Client: The target is nucleoid-associated protein HY723_00270 from a Chloroflexota bacterium: MGMNRDMMARLQQMQERALKAQADLAEQVVEGTAGGGAVAIAITGGLAVKWLKIDAEVVDPGDVEMLEDLVTAALNEALQKVQELQTQQIAGLAGQFGLNLPR

The starting antibody Fv is: VH: EVKLLESGPGLVAPSESLSITCTISGFSVTKNRVSWIRQPPGKGLEWLGVIWTNGFTSFNSLFKSRLSITRDNSKSQVFLEMDSLQTDDTAMYYCAKTELPPGFQYWGQGTSVTVSS VL: EIVMTQSPKFMSTSIGDRVNITCKATQNVHPFLTWYQQKPGQSPQALIFLASKRFTGVPARFTGSGSGTDFTLTINNVKSEDLADYFCLQPFRTQETFGSGTKLEIK

Computed backbone of the complex, before any changes:
């Protein structure tokens, strides 16, 4: 082993906090929107889609490209927010263990 | 009737923080998004950020490190906080209901903030 | 960020004239363009949404056109009460961005 009891206890505590942080992230929900909210999508920090809402006014069979772009923009915004949550989670864990992350 | 009313400090010294309250009636802050926009004297409009129905926020990237938007659902209030004010933060500050679509149909009257020693 | 370039910055016109104000986006915003009028000392007032649709109560002399990246607000038969600043907004993508504005004056 090469580690004493105090070091092993600290490592176990770090692992438990990291696992809880990951579980908490997976339950957090973010939203992305496009077209002033004409399309909105909710995803979790674990990348599960909770819901997608589309305003019927932007559904035009003659312009499917617009709807595709709206959905894409809304989803990319939500994914950006997941990345921000992940970064905040890493920074929080680093602070608990005495590490500093660059901004 | 949809109504938004901003209340702020008026005069703020440089390097201090700004706190503005948007008091809302006529719609639910948990079912509608609220945006903050400012207008420096004689200049155009700058979108600052938005608070969403679930309380999540998005900010203009130029101001993101200095801004916070929060709310009190029981009082129907939305708050804008901005840190480290400088003289170029002097502006009229507005809150607005974010509409689907067309952006911002309902605006508050605005509150004037002057950053000066 | 989608940059909205508005022109002209300043325009002087006569009552009864036709005025065109343009707004150009750096990226495709489809028809998601909103026009605002701001009279001196007032909050902005919404005129046009989705590039061409008038808000309730907006006079028919205000018309909007365009899609994609190039948009125009047209004011037909200009009246004295049209003296204002005019702004475009793209609400297509966060962060939403305003044009720099056009000041309309009456000769």
């Amino acid at each position: 082993m090469g580690m004493n009891r105090d070091m092993m206890a600290r490592l176990q505590q770090m692992q438990e906090r990291a696992l809880k942080a990951q579980a908490d992230l997976a339950e957090q929900v973010v939203e992305g929107t496009a077209g002033g909210g004409a399309v909105a999508i909710a995803i979790t920090g674990g990348l599960a889609v909770k819901w997608l809402k589309i305003d019927a006014e932007v559904v035009d069979p003659g312009d499917v490209e617009m709807l595709e772009d709206l959905v894409t923009a809304a989803l990319n915004e939500a994914l950006q927010k997941v990345q921000e949550l992940q970064t905040q989670q890493i920074a929080g864990l680093a602070g608990q263990f005495g590490l500093n992350l660059p901004r | 009737e949809v109504k938004l009313l901003e209340s702020g400090p008026g005069l703020v010294a440089p390097s201090e923080s700004l706190s503005i309250t948007c008091t809302i009636s006529g719609f639910s802050v948990t079912k509608n998004r609220v945006s903050w926009i400012r207008q420096p004297p004689g200049k155009g409009l700058e979108w600052l950020g938005v608070i969403w129905t679930n309380g999540f926020t998005s900010f203009n990237s130029l101001f993101k490190s200095r801004l916070s938007i929060t709310r009190d659902n029981s009082k129907s209030q939305v708050f804008l906080e901005m840190d480290s004010l400088q003289t170029d933060d002097t502006a009229m500050y507005y809150c607005a209901k974010t509409e689907l679509p067309p952006g911002f149909q309902y605006w508050g009257q605005g509150t004037s903030v002057t950053v000066s020693s | 960020e989608i940059v909205m370039t508005q022109s002209p910055k300043f325009m002087s016109t006569s009552i009864g004239d036709r005025v065109n104000i343009t707004c150009k986006a750096t990226q495709n915003v489809h028809p998601f363009l909103t026009w605002y009028q701001q009279k001196p000392g007032q909050s902005p007032q919404a005129l046009i949404f989705l590039a061409s649709k008038r808000f309730t109560g907006v006079p028919a002399r205000f018309t909007g056109s365009g899609s994609g990246t190039d948009f125009t607000l047209t004011i037909n038969n200009v009246k004295s009460e049209d003296l204002a600043d005019y702004f475009c907004l793209q609400p297509f993508r966060t962060q939403e961005t305003f044009g720099s504005g056009t000041k309309l004056e009456i000769k």

Consultant: All structures and outcomes here come from computation, not from experiment.

Client: Numbering sequentially along each chain, with H: and L: marking the binder's heavy and light chains, the first step pairs H:Ser58→Glu with H:Thr98→Gln. The serine hydrogen-bonds to target Lys81, and the threonine grazes target Gly36. Which binds more tightly, the variant or the start?

Consultant: The start is predicted to, so it remains the working design. The variant has no reliable pose, which leaves it unclear which mutation is responsible.

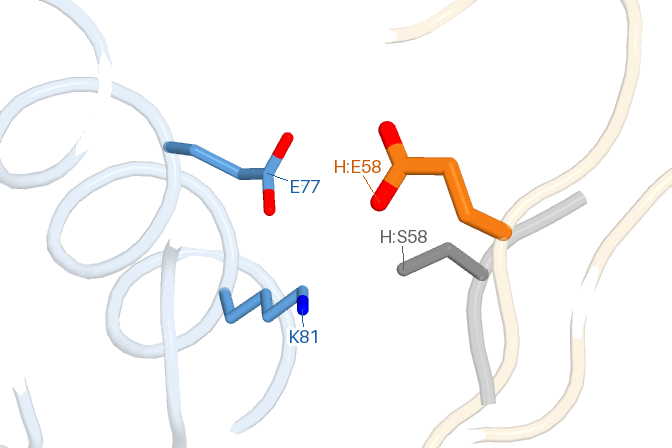
H:Ser58→Glu is shown with the old side chain gray, the new one orange, and target Glu77 and Lys81 blue. Dashes in these pictures mark polar contacts in a single prediction; some don't hold up in repeat predictions, and the text doesn't count them.

Client: L:Glu96, in CDR-L3, lightly touches target Gly36. Does L:Glu96→Ile enhance binding?

Consultant: No, predicted binding is greatly diminished, and the variant cannot be placed with confidence. So faint a contact doesn't explain the loss; the glutamate may help organize the binder's own loops.

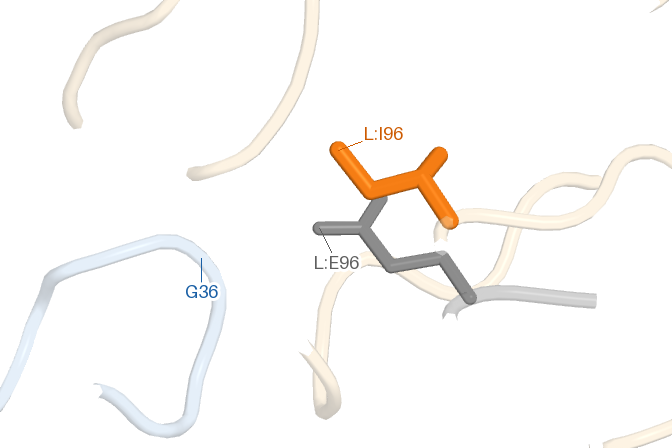
L:Glu96→Ile is shown beside target Gly36.

Client: L:His30, in CDR-L1, lies against target Met66 and Asp69 and hydrogen-bonds to the latter. If built, would L:His30→Tyr beat the working design?

Consultant: Probably not; they are predicted to be even, so histidine stays. Tyrosine keeps the packing and the hydrogen bond, suggesting that either polar ring suits this helix. Elsewhere, CDR-H2 gains hydrogen bonds to target Glu31 and the Val29 backbone, while L:Phe92 loses its contact with Asp69.

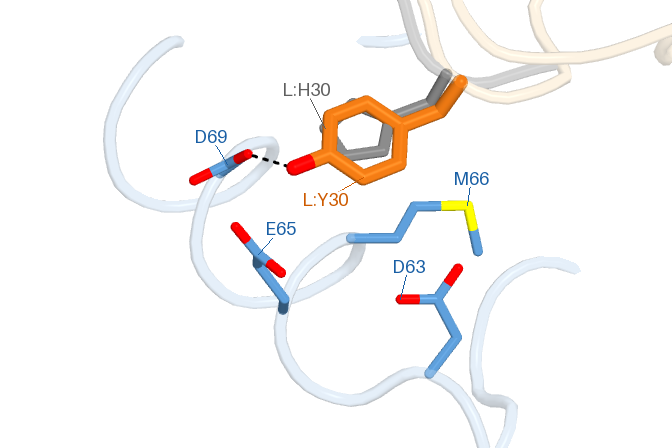
L:His30→Tyr is shown with target Asp63, Glu65, Met66 and Asp69.

Client: Next come H:Trp52→Arg and L:Phe92→His. The tryptophan rests on target Glu31, Thr33 and Lys81. The phenylalanine meets target Asp69 and Leu70 and bonds backbone to backbone with Gly35. Which design binds more tightly?

Consultant: The working design, by a wide predicted margin. No dependable pose emerges. Giving two large aromatic positions more polar side chains may cost packing, but this step cannot separate their effects.

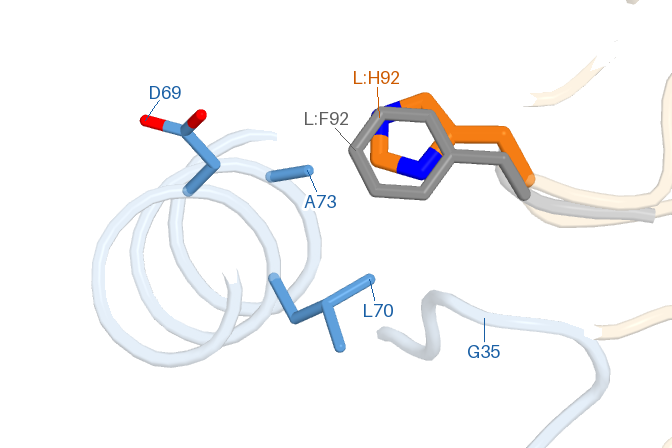
L:Phe92→His is shown with target Gly35, Asp69, Leu70 and Ala73.

Client: H:Arg33, in CDR-H1, skims target Thr33, Gly36 and Gly37. Is binding enhanced by H:Arg33→His?

Consultant: Yes, predicted binding improves, and the mutation joins the working design. Histidine itself only brushes Gly36, but H:Trp52 now settles against Gly36 and Gly37, and the H:Thr57 backbone hydrogen-bonds to target Lys81. Removing a long, charged side chain plausibly lets its neighbors fit the target's glycine loop more closely.

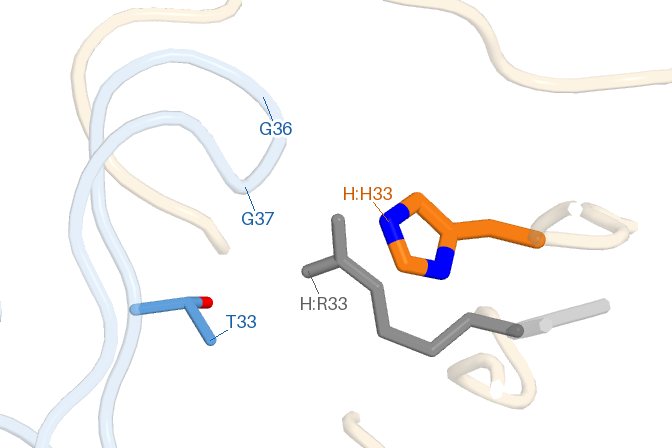
H:Arg33→His is shown with target Thr33, Gly36 and Gly37.

Client: Take H:Phe56→Val with L:Phe92→Tyr. The first ring covers target Val29, Val30 and Glu31; L:Phe92 still meets target Gly35, Asp69 and Leu70. Would this pair beat the working design?

Consultant: Probably not; it is expected to fall far short, and its placement is uncertain. Valine may cover too little of the strand, or tyrosine's hydroxyl may fit poorly against the helix, or both.

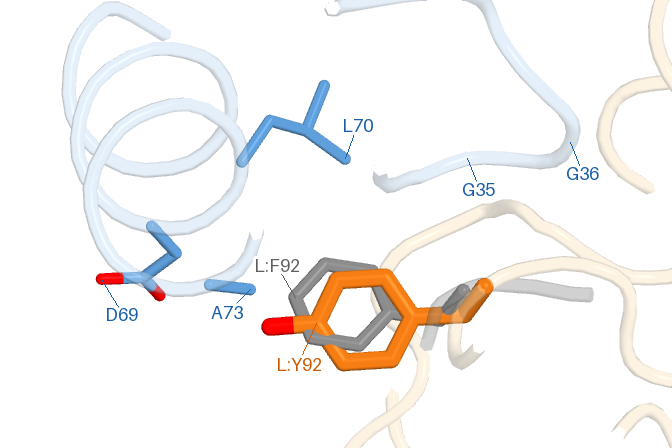
L:Phe92→Tyr is shown with target Gly35, Gly36, Asp69, Leu70 and Ala73.

Client: L:His30 now contacts target Glu65, Met66 and Asp69, keeping its hydrogen bond. Between L:His30→Ile and the working design, which binds more tightly?

Consultant: The working design is predicted to, by far. The variant finds no convincing pose. Unlike the tolerated tyrosine, isoleucine has neither a flat ring nor a side-chain donor for Asp69, so one or both probably matter.

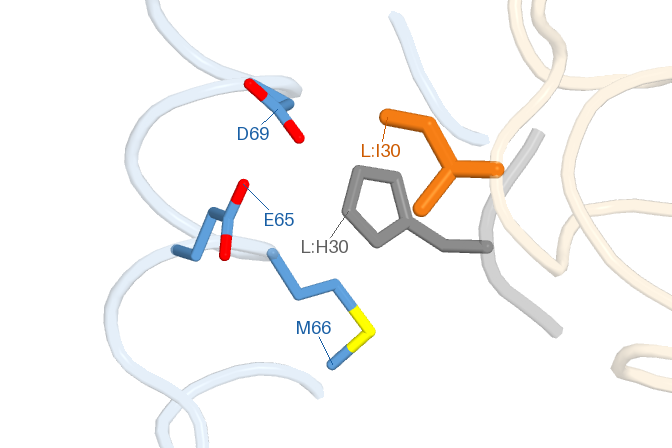
L:His30→Ile is shown with target Glu65, Met66 and Asp69.

Client: L:Phe32, in CDR-L1, nestles among target Gly35, Val58, Met66 and Leu70. Does L:Phe32→Arg enhance binding?

Consultant: No, computed binding drops sharply. There is no trustworthy pose to inspect, but this patch is hydrophobic, and burying a charge there without a partner is likely costly.

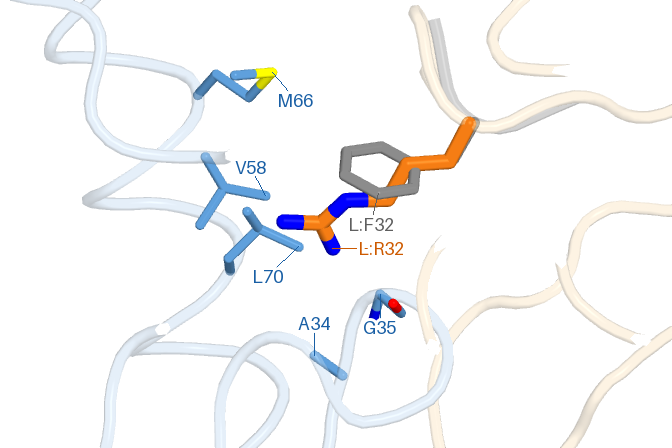
L:Phe32→Arg is overlaid on the earlier design's pose, with target Ala34, Gly35, Val58, Met66 and Leu70.

Client: The backbone of L:Pro91, in CDR-L3, hydrogen-bonds to the backbone of target Gly35 and Gly36. Would L:Pro91→Ser beat the working design?

Consultant: Most likely, yes; it is predicted to bind better and is carried forward. Serine keeps those bonds, while H:Pro102 loses packing with Gly36 and L:His30 with target Glu65. The contacts don't explain the gain, though the loop may relax without proline's constraining ring.

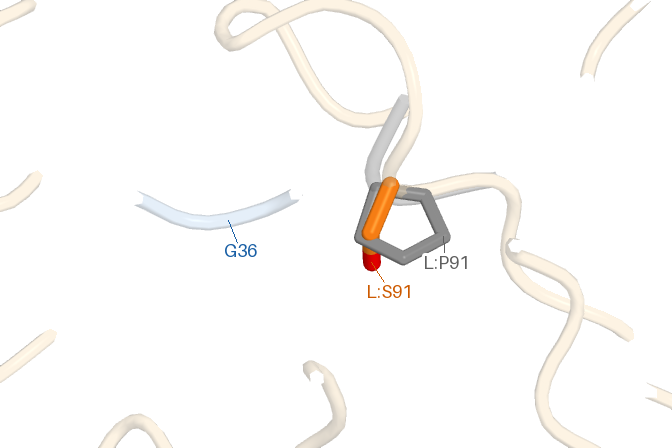
L:Pro91→Ser is shown beside target Gly36.

Client: Now consider H:Thr57→Arg with H:Leu100→Met. The threonine's backbone bonds to target Lys81, and the leucine, in CDR-H3, leans on target Gly37 and Ala38. Which design binds more tightly?

Consultant: Neither; they are modelled as equivalent, and the pair is not kept. Arginine only grazes Lys81, methionine lies against target Ala38 and Asp55, and H:Pro102 regains target Gly36. The gains and losses may simply cancel.

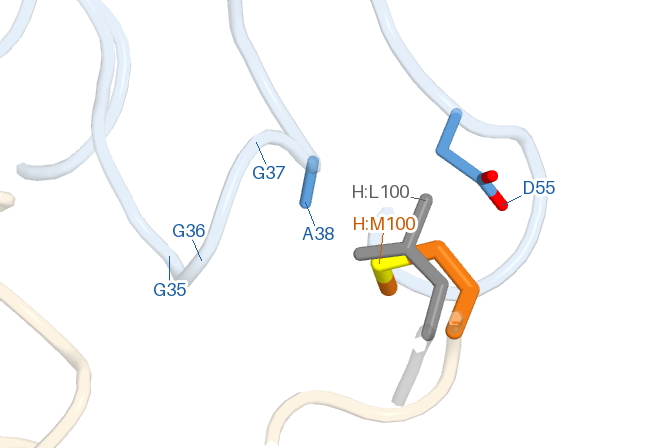
H:Leu100→Met is shown with target Gly35, Gly36, Gly37, Ala38 and Asp55.

Client: H:Pro101, also in CDR-H3, just reaches target Glu57. Is binding enhanced by H:Pro101→Arg?

Consultant: No, it is predicted to be diminished. Despite the nearby acid, arginine makes no lasting target contact. H:Leu100 also comes away from target Gly37 and Ala38, and H:Pro102 from Gly35, suggesting that this proline shapes the loop for its neighbors.

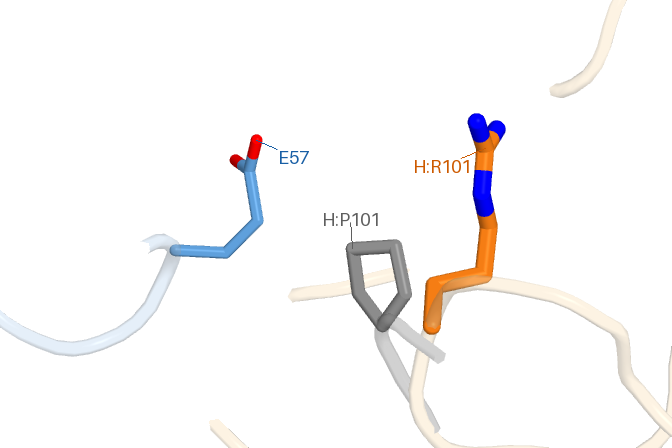
H:Pro101→Arg is shown beside target Glu57.

Client: Back at L:Phe32, against target Gly35, Val58, Met66 and Leu70, would L:Phe32→Trp beat the working design?

Consultant: Probably not; it is predicted to fall short. Tryptophan meets the same residues, and H:Pro102 gains packing with target Gly36, so the contacts give no clear cause. The larger ring may fit less comfortably, although it costs less than arginine does.

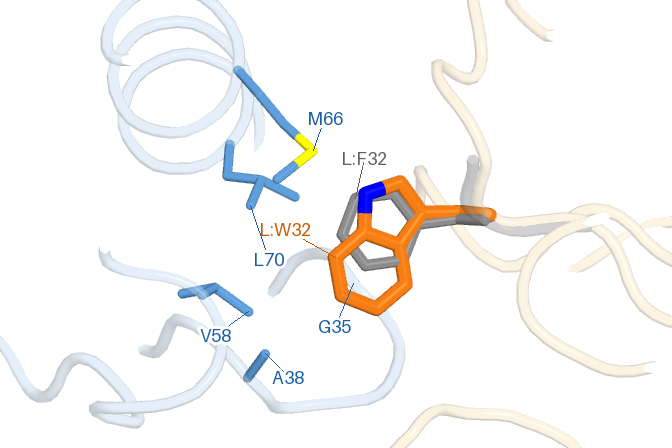
L:Phe32→Trp is shown with target Gly35, Ala38, Val58, Met66 and Leu70.

Client: H:Thr57, in CDR-H2, has that backbone bond to target Lys81. Which binds more tightly, H:Thr57→Ile or the working design?

Consultant: Neither; the predictions are about level, so threonine stays. Isoleucine loses the bond and hardly touches Lys81, much like arginine, which suggests the bond contributes little.

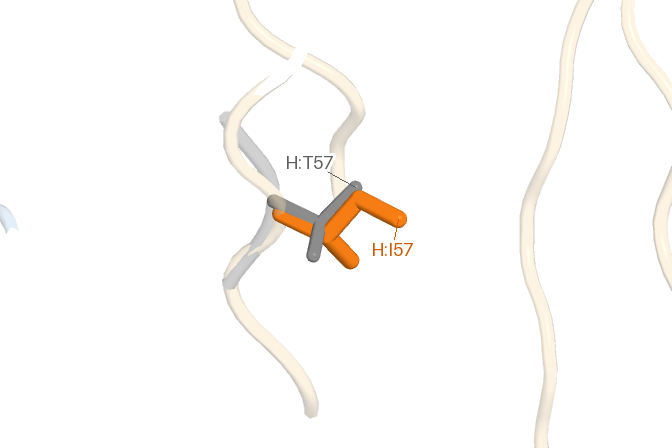
H:Thr57→Ile is shown with no target residue near enough to draw.

Client: H:Trp52, in CDR-H2, now lies over target Thr33, Gly36 and Gly37. Does H:Trp52→Arg alone enhance binding?

Consultant: No, predicted binding is essentially unaltered, and tryptophan is retained. Arginine rests against target Glu31 and Thr33 and forms a salt bridge with Glu31. That may offset losing the glycine contacts and the packing of H:Leu100 with target Ala38. It also points to L:Phe92→His as the likelier problem in the earlier pair, though the working design has changed since.

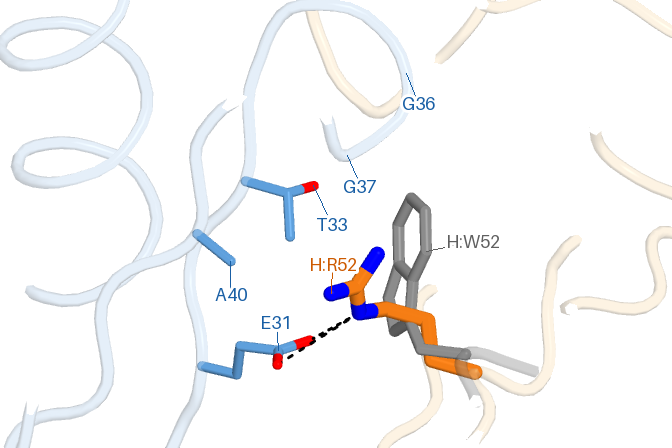
H:Trp52→Arg is shown with target Glu31, Thr33, Gly36, Gly37 and Ala40.

Client: Then comes H:Trp52→Lys with L:Phe92→Ile. The tryptophan has those same contacts, while the phenylalanine bonds to the target Gly35 backbone and covers Asp69, Leu70 and Ala73. Would the pair beat the working design?

Consultant: Probably not; predicted binding is far weaker. Lysine hydrogen-bonds to target Thr33 and forms a salt bridge with Glu77, but sits near the like charge of Lys81. Isoleucine keeps the backbone bond yet packs only against Leu70. Repulsion and reduced coverage of the helix could both contribute.

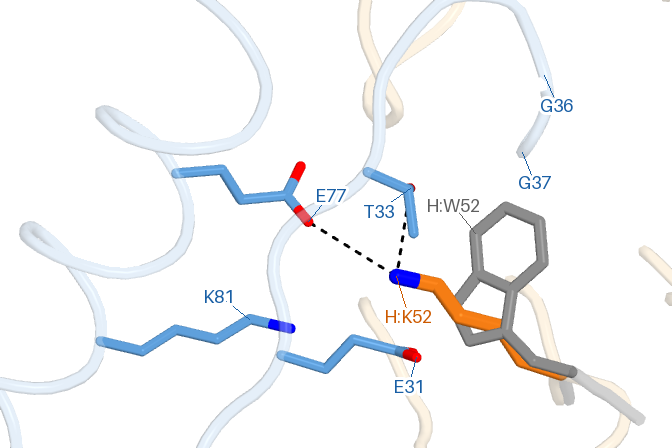
H:Trp52→Lys is shown with target Glu31, Thr33, Gly36, Gly37, Glu77 and Lys81.

Client: H:Glu99, in CDR-H3, and L:Glu96 each brush target Gly36. Which binds more tightly, H:Glu99→Tyr with L:Glu96→Pro, or the working design?

Consultant: The working design, by a large computed margin, and the variant's pose is unresolved. Both variants lacking L:Glu96 fare badly, hinting at a structural role, but the tyrosine could also be responsible here.

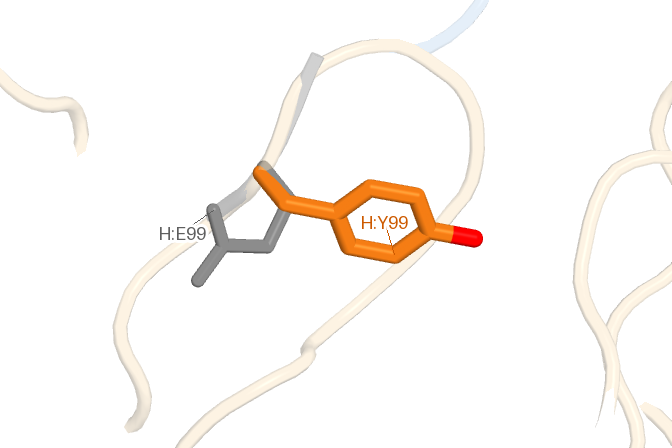
H:Glu99→Tyr is overlaid on the earlier design's pose, with no target residue near enough to draw.

Client: In CDR-H2, H:Asn54 hydrogen-bonds to target Glu31, and H:Ser58 now only skims target Thr33, Glu77 and Lys81. Is binding enhanced by H:Asn54→Thr with H:Ser58→Asp?

Consultant: Yes, it is predicted to be, and both enter the working design. Threonine keeps the hydrogen bond and adds packing against target Glu31 and Trp51. Aspartate forms a salt bridge with Lys81, which loses its bond to the H:Thr57 backbone. Threonine's methyl group and the charge pairing may each help, but neither mutation is tested alone. The earlier H:Ser58→Glu variant may suffer from its longer side chain, its companion mutation or its different background.

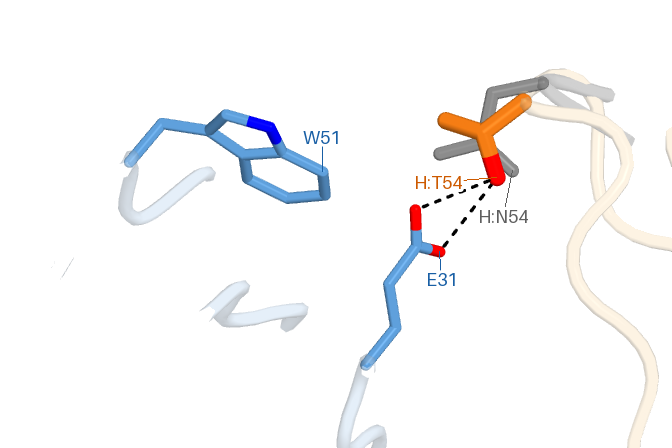
H:Asn54→Thr is shown with target Glu31 and Trp51.

Client: H:Leu100 still leans on target Gly37 and Ala38. Would H:Leu100→Ser beat the working design?

Consultant: Probably not; they are expected to be even, so leucine stays. Serine gives up the packing and hydrogen-bonds to target Asp55, apparently a fair exchange.

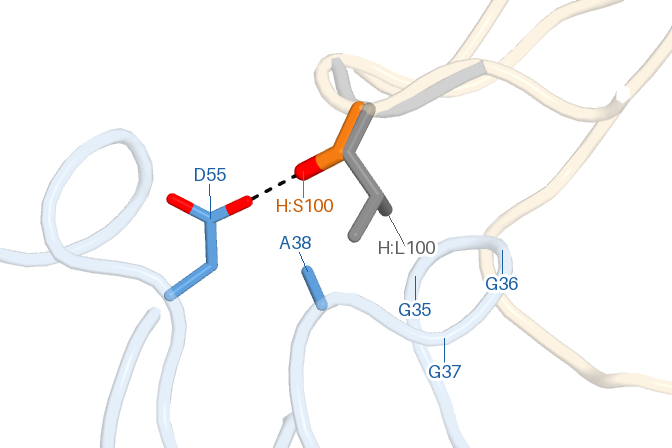
H:Leu100→Ser is shown with target Gly35, Gly36, Gly37, Ala38 and Asp55.

Client: Which design is best overall?

Consultant: The one carrying H:Arg33→His, H:Asn54→Thr, H:Ser58→Asp and L:Pro91→Ser. It is predicted to bind far better than the start, with a confidently modelled interface: VH: EVKLLESGPGLVAPSESLSITCTISGFSVTKNHVSWIRQPPGKGLEWLGVIWTTGFTDFNSLFKSRLSITRDNSKSQVFLEMDSLQTDDTAMYYCAKTELPPGFQYWGQGTSVTVSS VL: EIVMTQSPKFMSTSIGDRVNITCKATQNVHPFLTWYQQKPGQSPQALIFLASKRFTGVPARFTGSGSGTDFTLTINNVKSEDLADYFCLQSFRTQETFGSGTKLEIK

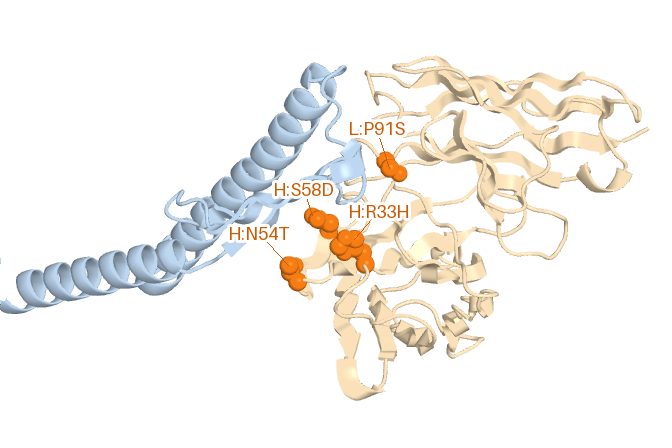
The final complex is shown with the target pale blue, the binder pale orange, and side chains that differ from the start as orange spheres.

Client: So what does this target want from a binder?

Consultant: The predictions favor a close fit around the target's Gly35 to Gly37 loop, with backbone hydrogen bonds from L:Ser91 and L:Phe92, and histidine rather than arginine at H:33. Against the helices, they favor L:Phe32 on target Val58, Met66 and Leu70, and a hydrogen-bonding ring, histidine or tyrosine, at L:30 for target Asp69. Phenylalanine also looks preferred at L:92, though it is only replaced in paired mutations.

On the heavy chain, they favor H:Thr54 at target Glu31 and Trp51 together with H:Asp58 opposite target Lys81. H:Phe56 covers the target strand, and framework H:Lys64 pairs with target Glu84. There is latitude at H:52, for tryptophan or arginine, and at H:57 and H:100.

They disfavor arginine or a larger ring at L:32, isoleucine at L:30, and the tested replacements of H:Pro101 and L:Glu96, which appear to matter despite scarcely touching the target.